The target is a CENP-V/GFA domain-containing protein from Pseudomonadota.

Target sequence: MTLEATCCCKQISITLSDKPEMNSVCNCTNCKQRTGSAFGISTYFKTNAVLEKSGETKIYKFWHKEQDHEQNRHFCTQCGTTLYWTISTMPNLIGVAGGCFSASEIVEPTHTLNNSNKCQWISFPSNWQVQE

Starting nanobody, numbered sequentially along the chain: QVQLQESGGGLVQAGGSLRLSCAASGSISSIKTTGWYRQAPGKLRELVAAIDRDGDLFYADSVKGRFTISRDNAKNTVYLQMNSLKAEDTAVYYCNALLLEGFAWPSYWGQGTQVTVSS

Predicted structure:
């Protein structure tokens, strides 16, 4: 099984061979700002599931002072899409922007995080687990 | 919650070896990944090596071939064997355990152990 996520202009892509380890909707301000959306979808895979990374990215280093870790966000310099990222405390995982998979390949999230920051006009499926 | 105790740091001459230990206690069955990090004065803390629950390994490029991470599950202890030490390896070394708790992946840090490599 192969999954592919791409940026808006398709200059960069990432291809994965397996199902994600975790697929979350996050309502935190940082994820909203990363995406420009009411929430973000963070889809984590084992790094050994990566088959190919295509195109040239630039890295935005984000330091999380409260958790003492570094996040390296890879984005397309042509269209600005942040496509994937790594977190220093999770060296065997890679995060992928879940909305950048095709509609037929997008994996449904199983839970929400930071629900107290959820926009009041959004309802998620009632069978998803909620973690504040 | 997990408590981590590092040991094995000290002063060593360049070219020498040290073995660091990170003993874990508490909710150790929840540990997904244990890693060694280091921080030199004025620098950011950087990942050196890690071992996950499945046995997958990670090494920073600067230590490949010189450092070896291993785990003794009976003792709940992760080791970092550091060979061919260089002055650039001088730092406080920290152990970190990444846990899987529900949908949260909290991490816990040890207090650190000083490694000083003299020329």
């Amino acid at each position: 099984m192969t999954l592919e996520a791409t940026c808006c202009c398709k200059q960069i892509s990432i291809t994965l061979s397996d199902k994600p380890e975790m697929n979350s909707v996050c309502n935190c301000t940082n994820c909203k700002q990363r995406t420009g959306s009411a929430f973000g979808i963070s889809t984590y895979f084992k790094t050994n599931a990566v088959l190919e990374k295509s195109g040239e990215t630039k890295i935005y280093k984000f330091w999380h002072k409260e958790q003492d870790h570094e996040q390296n966000r890879h984005f397309c310099t042509q269209c600005g899409t942040t496509l994937y990222w790594t977190i220093s405390t999770m060296p065997n995982l890679i995060g992928v922007a879940g909305g950048c998979f095709s509609a037929s390949e997008i994996v449904e999230p199983t839970h929400t995080l930071n629900n107290s920051n959820k926009c009041q006009w959004i309802s998620f499926p009632s069978n998803w687990q909620v973690q504040e | 919650q997990v408590q981590l105790q590092e040991s094995g740091g000290g002063l060593v001459q360049a070219g020498g070896s040290l073995r660091l230990s990170c003993a874990a206690s508490g909710s150790i069955s929840s540990i997904k990944t244990t890693g060694w990090y280091r921080q030199a004065p004025g620098k950011l803390r950087e990942l050196v090596a890690a071992i996950d629950r499945d046995g997958d390994l990670f090494y920073a490029d600067s230590v490949k071939g010189r450092f070896t991470i291993s785990r003794d599950n009976a003792k709940n202890t992760v080791y970092l064997q550091m060979n061919s030490l260089k002055a650039e390896d001088t730092a406080v070394y920290y152990c970190n355990a990444l846990l899987l708790e529900g949908f949260a992946w909290p991490s816990y840090w040890g207090q650190g152990t000083q490694v000083t490599v003299s020329s």

All the structures and binding changes here are computed, and none has been checked by measurement.

## Positions 52 and 56

We begin by changing the binder's aspartate 52 to serine and aspartate 56 to glutamate, both in CDR2. The change is predicted to hurt binding. Asp52 hydrogen-bonds to target Asn92, and Asp56 grazes target Asn48 and Asn92. The variant cannot be placed reliably on the target, so we have no new contacts to read and cannot apportion the loss. The starting design remains our reference.

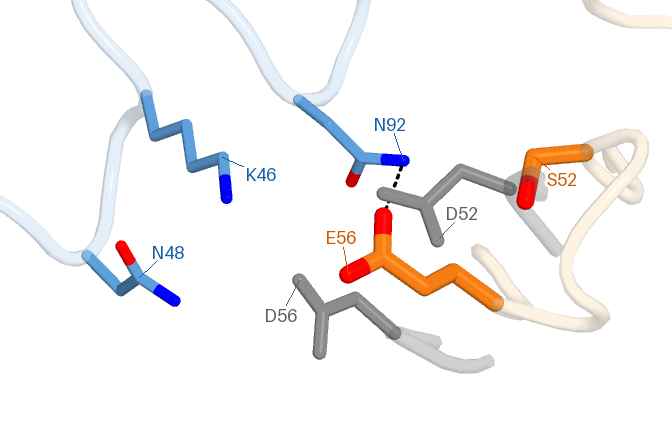
Aspartate 52 to serine and aspartate 56 to glutamate near target Lys46, Asn48 and Asn92, with old side chains gray, new ones orange and target residues blue. Here and below, any dashes link polar atoms that lie close in one sampled model; the description keeps to bonds found in a majority of the models.

## Position 58

Next comes phenylalanine 58 to valine, also in CDR2. The predicted verdict on binding: greatly improved. The ring rests against target Pro91, whereas valine meets Asn92. Binder Ala50 now reaches Pro91, and binder Lys32 and Asp52 form salt bridges with target Glu21 and Lys46, respectively. Removing bulk probably lets this face settle closer. This variant becomes the reference.

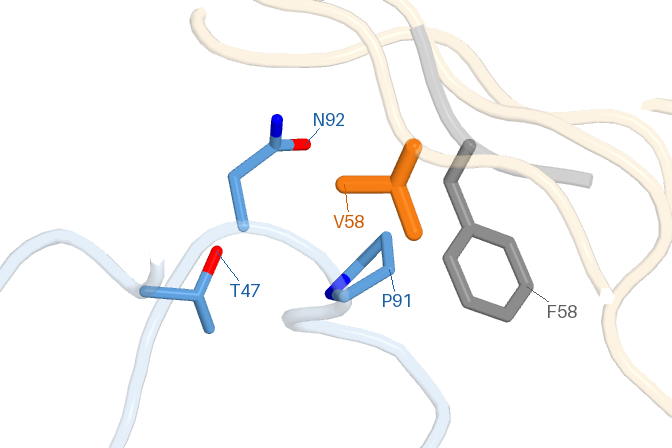
Phenylalanine 58 to valine, with target Thr47, Pro91 and Asn92.

## Position 50

For alanine 50 to phenylalanine in CDR2, the prediction is a loss relative to the reference. The ring extends alanine's contact with target Pro91 to Met90 and Asn92. But binder Thr33 leaves Pro91, the Lys32 salt bridge breaks, and binder Asp54 ends up near the like charge of target Glu21. The ring seems to gain contacts at its neighbors' expense, so we keep alanine.

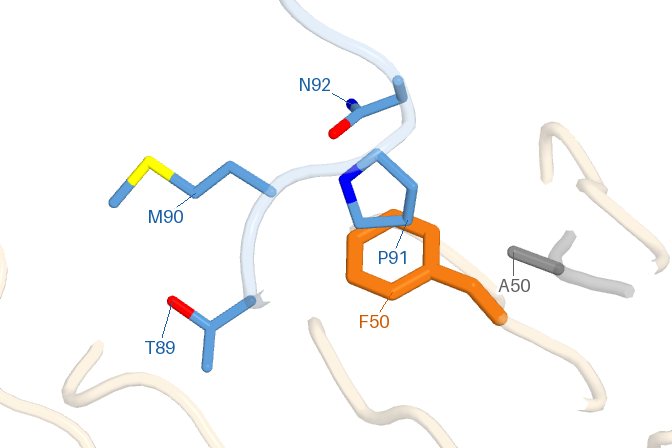
Alanine 50 to phenylalanine, with target Thr89, Met90, Pro91 and Asn92.

## Position 54

Changing aspartate 54 to glutamate in CDR2 is predicted to be neutral for binding. Either acid forms a salt bridge with target Lys46, whose flexible side chain can presumably accommodate the extra length. Aspartate stays.

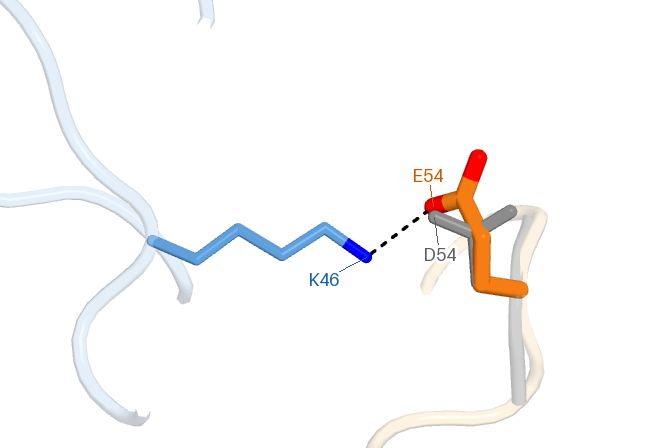
Aspartate 54 to glutamate, with target Lys46.

## Position 103

Now take phenylalanine 103 to glycine in CDR3. The computed verdict: improved binding. We give up the ring's contacts with target His111 and Gln129, but the backbone keeps its hydrogen bond to target Gln131 and adds one to Ser24. Binder Leu100 gains contact with target Met22, and binder Trp105 with target Tyr44. Without a side chain here, the loop can apparently lie closer. This is our new reference.

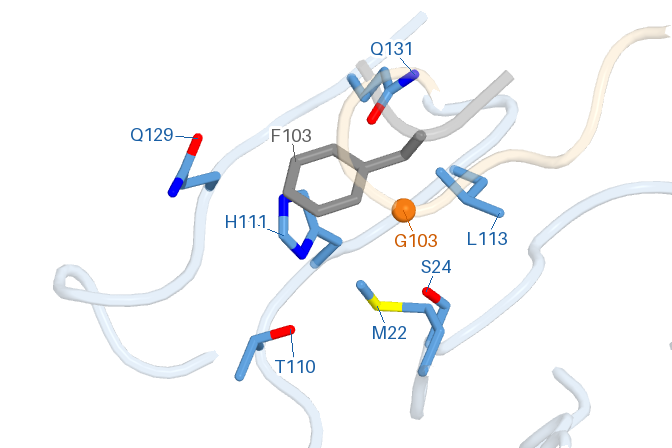
Phenylalanine 103 to glycine, with target residues including Ser24, His111, Gln129 and Gln131.

## Positions 52 and 104

This variant pairs aspartate 52 to glutamate with alanine 104 to leucine in CDR3. The modelled result is a large loss against the reference. Leucine keeps alanine's contact with target Leu113 and adds Gln131. Glu52 hydrogen-bonds to target Asn92 but loses the salt bridge to Lys46, while binder Asp56 loses its links to target Lys46 and Asn48. Disrupting that acidic cluster may be the cost, though we cannot separate the substitutions. Neither is kept.

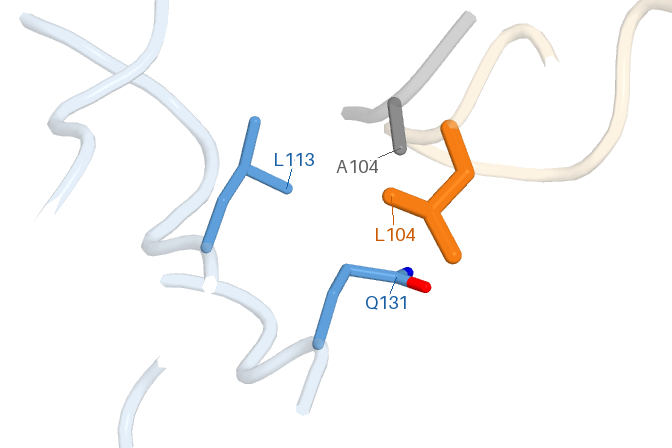
Alanine 104 to leucine, with target Leu113 and Gln131.

## Position 56

The aspartate 56 to arginine change is predicted to hurt binding badly. In the reference, aspartate forms a salt bridge with target Lys46 and a hydrogen bond with Asn48. With arginine, no trustworthy complex emerges. A long, positive side chain plausibly suits this spot beside a lysine poorly, and we retain aspartate.

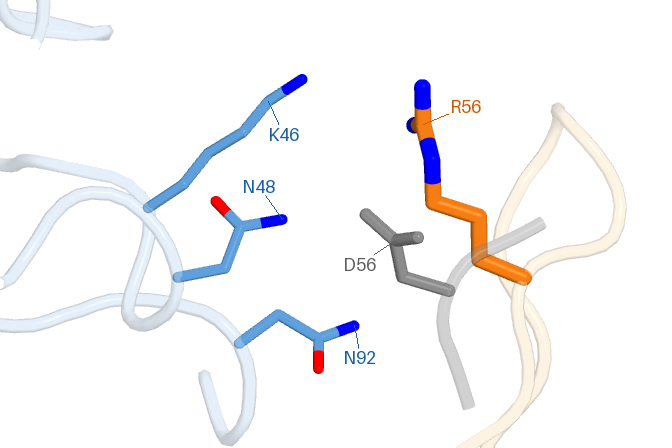
Aspartate 56 to arginine, with target Lys46, Asn48 and Asn92.

## Positions 52 and 100

Here we combine aspartate 52 to serine with leucine 100 to tyrosine in CDR3. The predicted verdict: much worse binding. Serine gives up the bridge to target Lys46 and only brushes Asn92. Tyrosine touches target Met22 as leucine does, but the backbone bond from binder Gly103 to target Gln131 disappears. Both loops are disturbed, so this variant alone cannot tell us which matters. The reference stands.

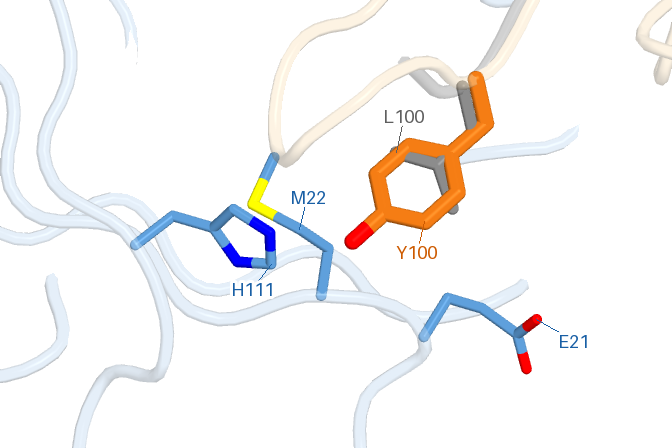
Leucine 100 to tyrosine, with target Glu21, Met22 and His111.

## Position 96

With asparagine 96 to threonine, at the base of CDR3, the calculation gives a large loss relative to the reference. Asparagine only skims target Thr89, and threonine makes no lasting contact. Yet the whole binder shifts: its Tyr37 loses a hydrogen bond to the backbone of target Ser88, and its Thr33 leaves target Pro91. Asn96 may support the binder's shape, and we keep it.

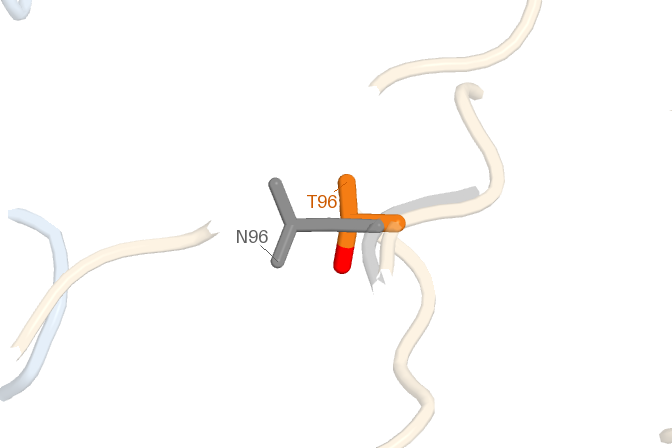
Asparagine 96 to threonine, with the old binder overlaid on the new pose and no target residue near enough to draw.

## Position 98

Changing leucine 98 to isoleucine in CDR3 is expected to hurt binding severely. Isoleucine retains the contact with target Met90 and adds Thr89, but binder Thr33 and Ala50 both lose target Pro91. Branching closer to the backbone perhaps alters how this target loop is seated. Leucine stays.

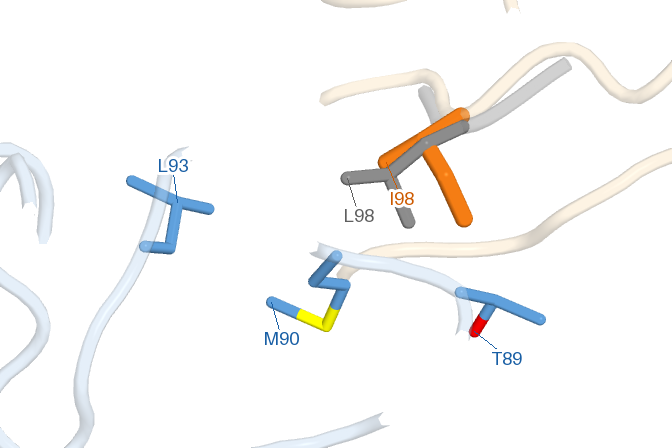
Leucine 98 to isoleucine, with target Thr89, Met90 and Leu93.

## Position 52

Now we see aspartate 52 to serine on its own. The computed verdict on binding: steady. Binder positions 52 and 56 both lose their bridges to target Lys46, while binder Thr33 gains a hydrogen bond to target Asn92, perhaps compensating. This suggests that the earlier loss with Ser52 and Tyr100 comes from the tyrosine, alone or in combination. We stay with Asp52.

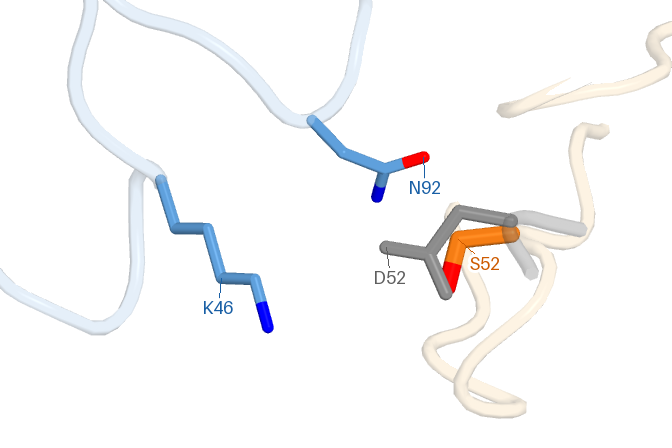
Aspartate 52 to serine, with target Lys46 and Asn92.

## Position 103 again

For glycine 103 to threonine, the predicted result falls far below the reference. Threonine touches target His111 and Gln129, much as phenylalanine does, and hydrogen-bonds to Gln131. But the backbone bond to target Ser24 goes, as does binder Leu100's contact with target Met22. Even a modest side chain appears to hold the loop away, so glycine remains.

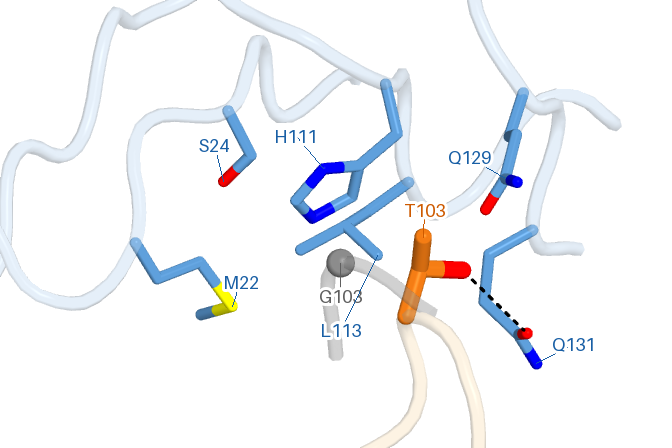
Glycine 103 to threonine, with target residues including Met22, Ser24, His111 and Gln131.

## Positions 32 and 33

In CDR1, we change lysine 32 to phenylalanine and threonine 33 to glutamate. The pair is predicted to help binding. Lys32 has no stable contact in the reference, whereas the ring lies against target Glu21, Lys46 and Leu93. Glu33 keeps threonine's contact with target Pro91 and hydrogen-bonds to both the side chain and backbone of Asn92. Binder Arg53 also gains a salt bridge to target Glu21. Either substitution could contribute, and both enter the reference.

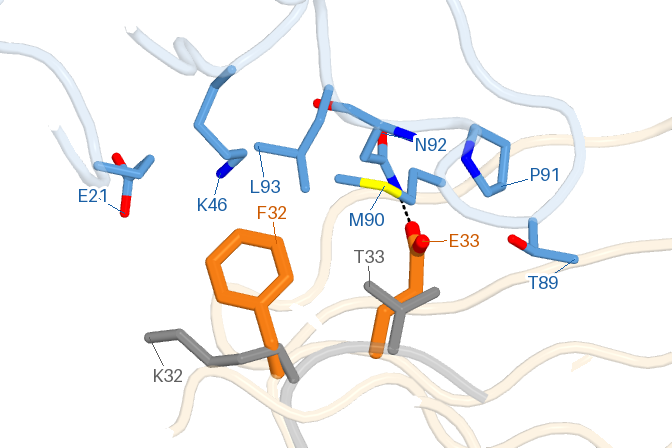
Lysine 32 to phenylalanine and threonine 33 to glutamate, with target residues including Glu21, Lys46, Pro91, Asn92 and Leu93.

## Positions 96 and 103

We next pair asparagine 96 to glutamine with glycine 103 to asparagine. The modelled verdict: far worse binding. Gln96 reaches the backbone of target Thr89, and Asn103 trades the bond to target Ser24 for bonds to Thr110, His111 and Gln129. However, binder Leu100, Ala104 and Trp105 lose target Met22, Leu113 and Tyr44, respectively. The new hydrogen bonds seem not to repay the lost packing, though either substitution could be responsible. We keep neither.

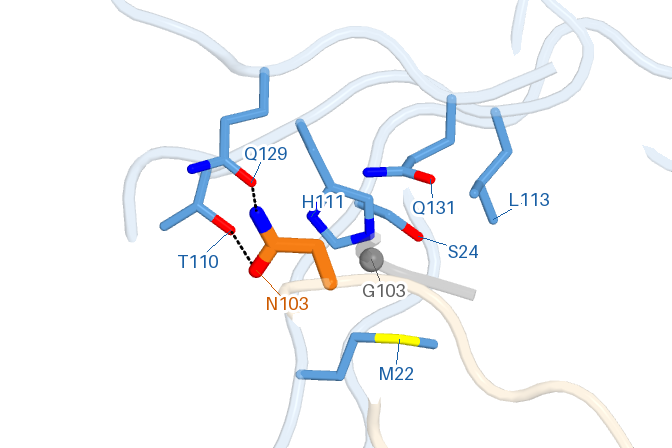
Glycine 103 to asparagine, with target residues including Ser24, Thr110, His111 and Gln129.

## Position 32

For phenylalanine 32 to leucine, we get a predicted loss relative to the reference. Leucine holds none of the ring's contacts with target Glu21, Lys46 and Leu93, and binder Arg53 loses its salt bridge. The ring's breadth seems to matter more than hydrophobicity alone, so phenylalanine stays.

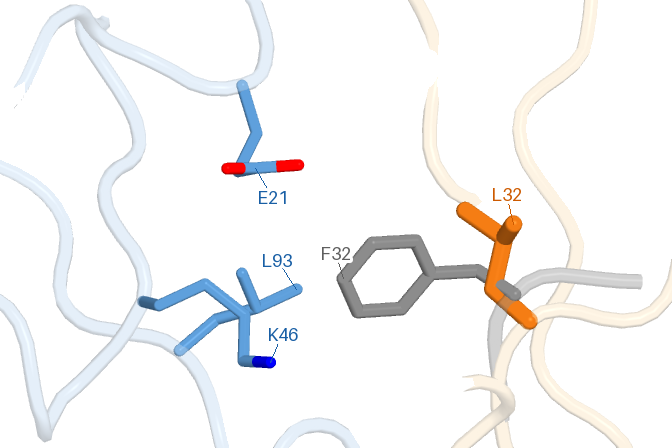
Phenylalanine 32 to leucine, with target Glu21, Lys46 and Leu93.

## What this target wants

The best design carries Phe32, Glu33, Val58 and Gly103. It is predicted to bind far better than the starting nanobody, with a confidently modelled interface.

Final sequence: QVQLQESGGGLVQAGGSLRLSCAASGSISSIFETGWYRQAPGKLRELVAAIDRDGDLVYADSVKGRFTISRDNAKNTVYLQMNSLKAEDTAVYYCNALLLEGGAWPSYWGQGTQVTVSS

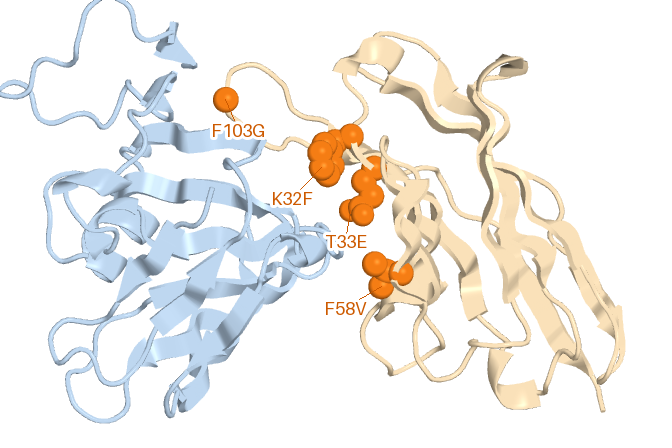
The final complex, with the target pale blue, the binder pale orange and side chains that differ from the start as orange spheres.

The predictions favor a snug fit around the target loop from Thr89 to Leu93. The binder supplies Tyr37 and Trp109 at Thr89, Leu98 at Met90, Leu47 and a compact Val58 at Pro91, and Glu33 to hydrogen-bond with Asn92, with a small alanine at 50.

Around target Lys46 they favor acids at binder positions 52, 54 and 56, although serine is tolerated at 52 and glutamate at 54. An aromatic ring at binder position 32 lies beside them, and binder Arg53 pairs with target Glu21. In CDR3, they favor glycine at 103, whose backbone reaches target Ser24, with Leu100 and Trp105 against target Met22.

They argue against rings at binder positions 50, 58 and probably 100, arginine at 56, branching near the backbone at 96 or 98, and each side chain tried at 103. On this target, a residue's extra contacts often come at the predicted cost of its neighbors' fit.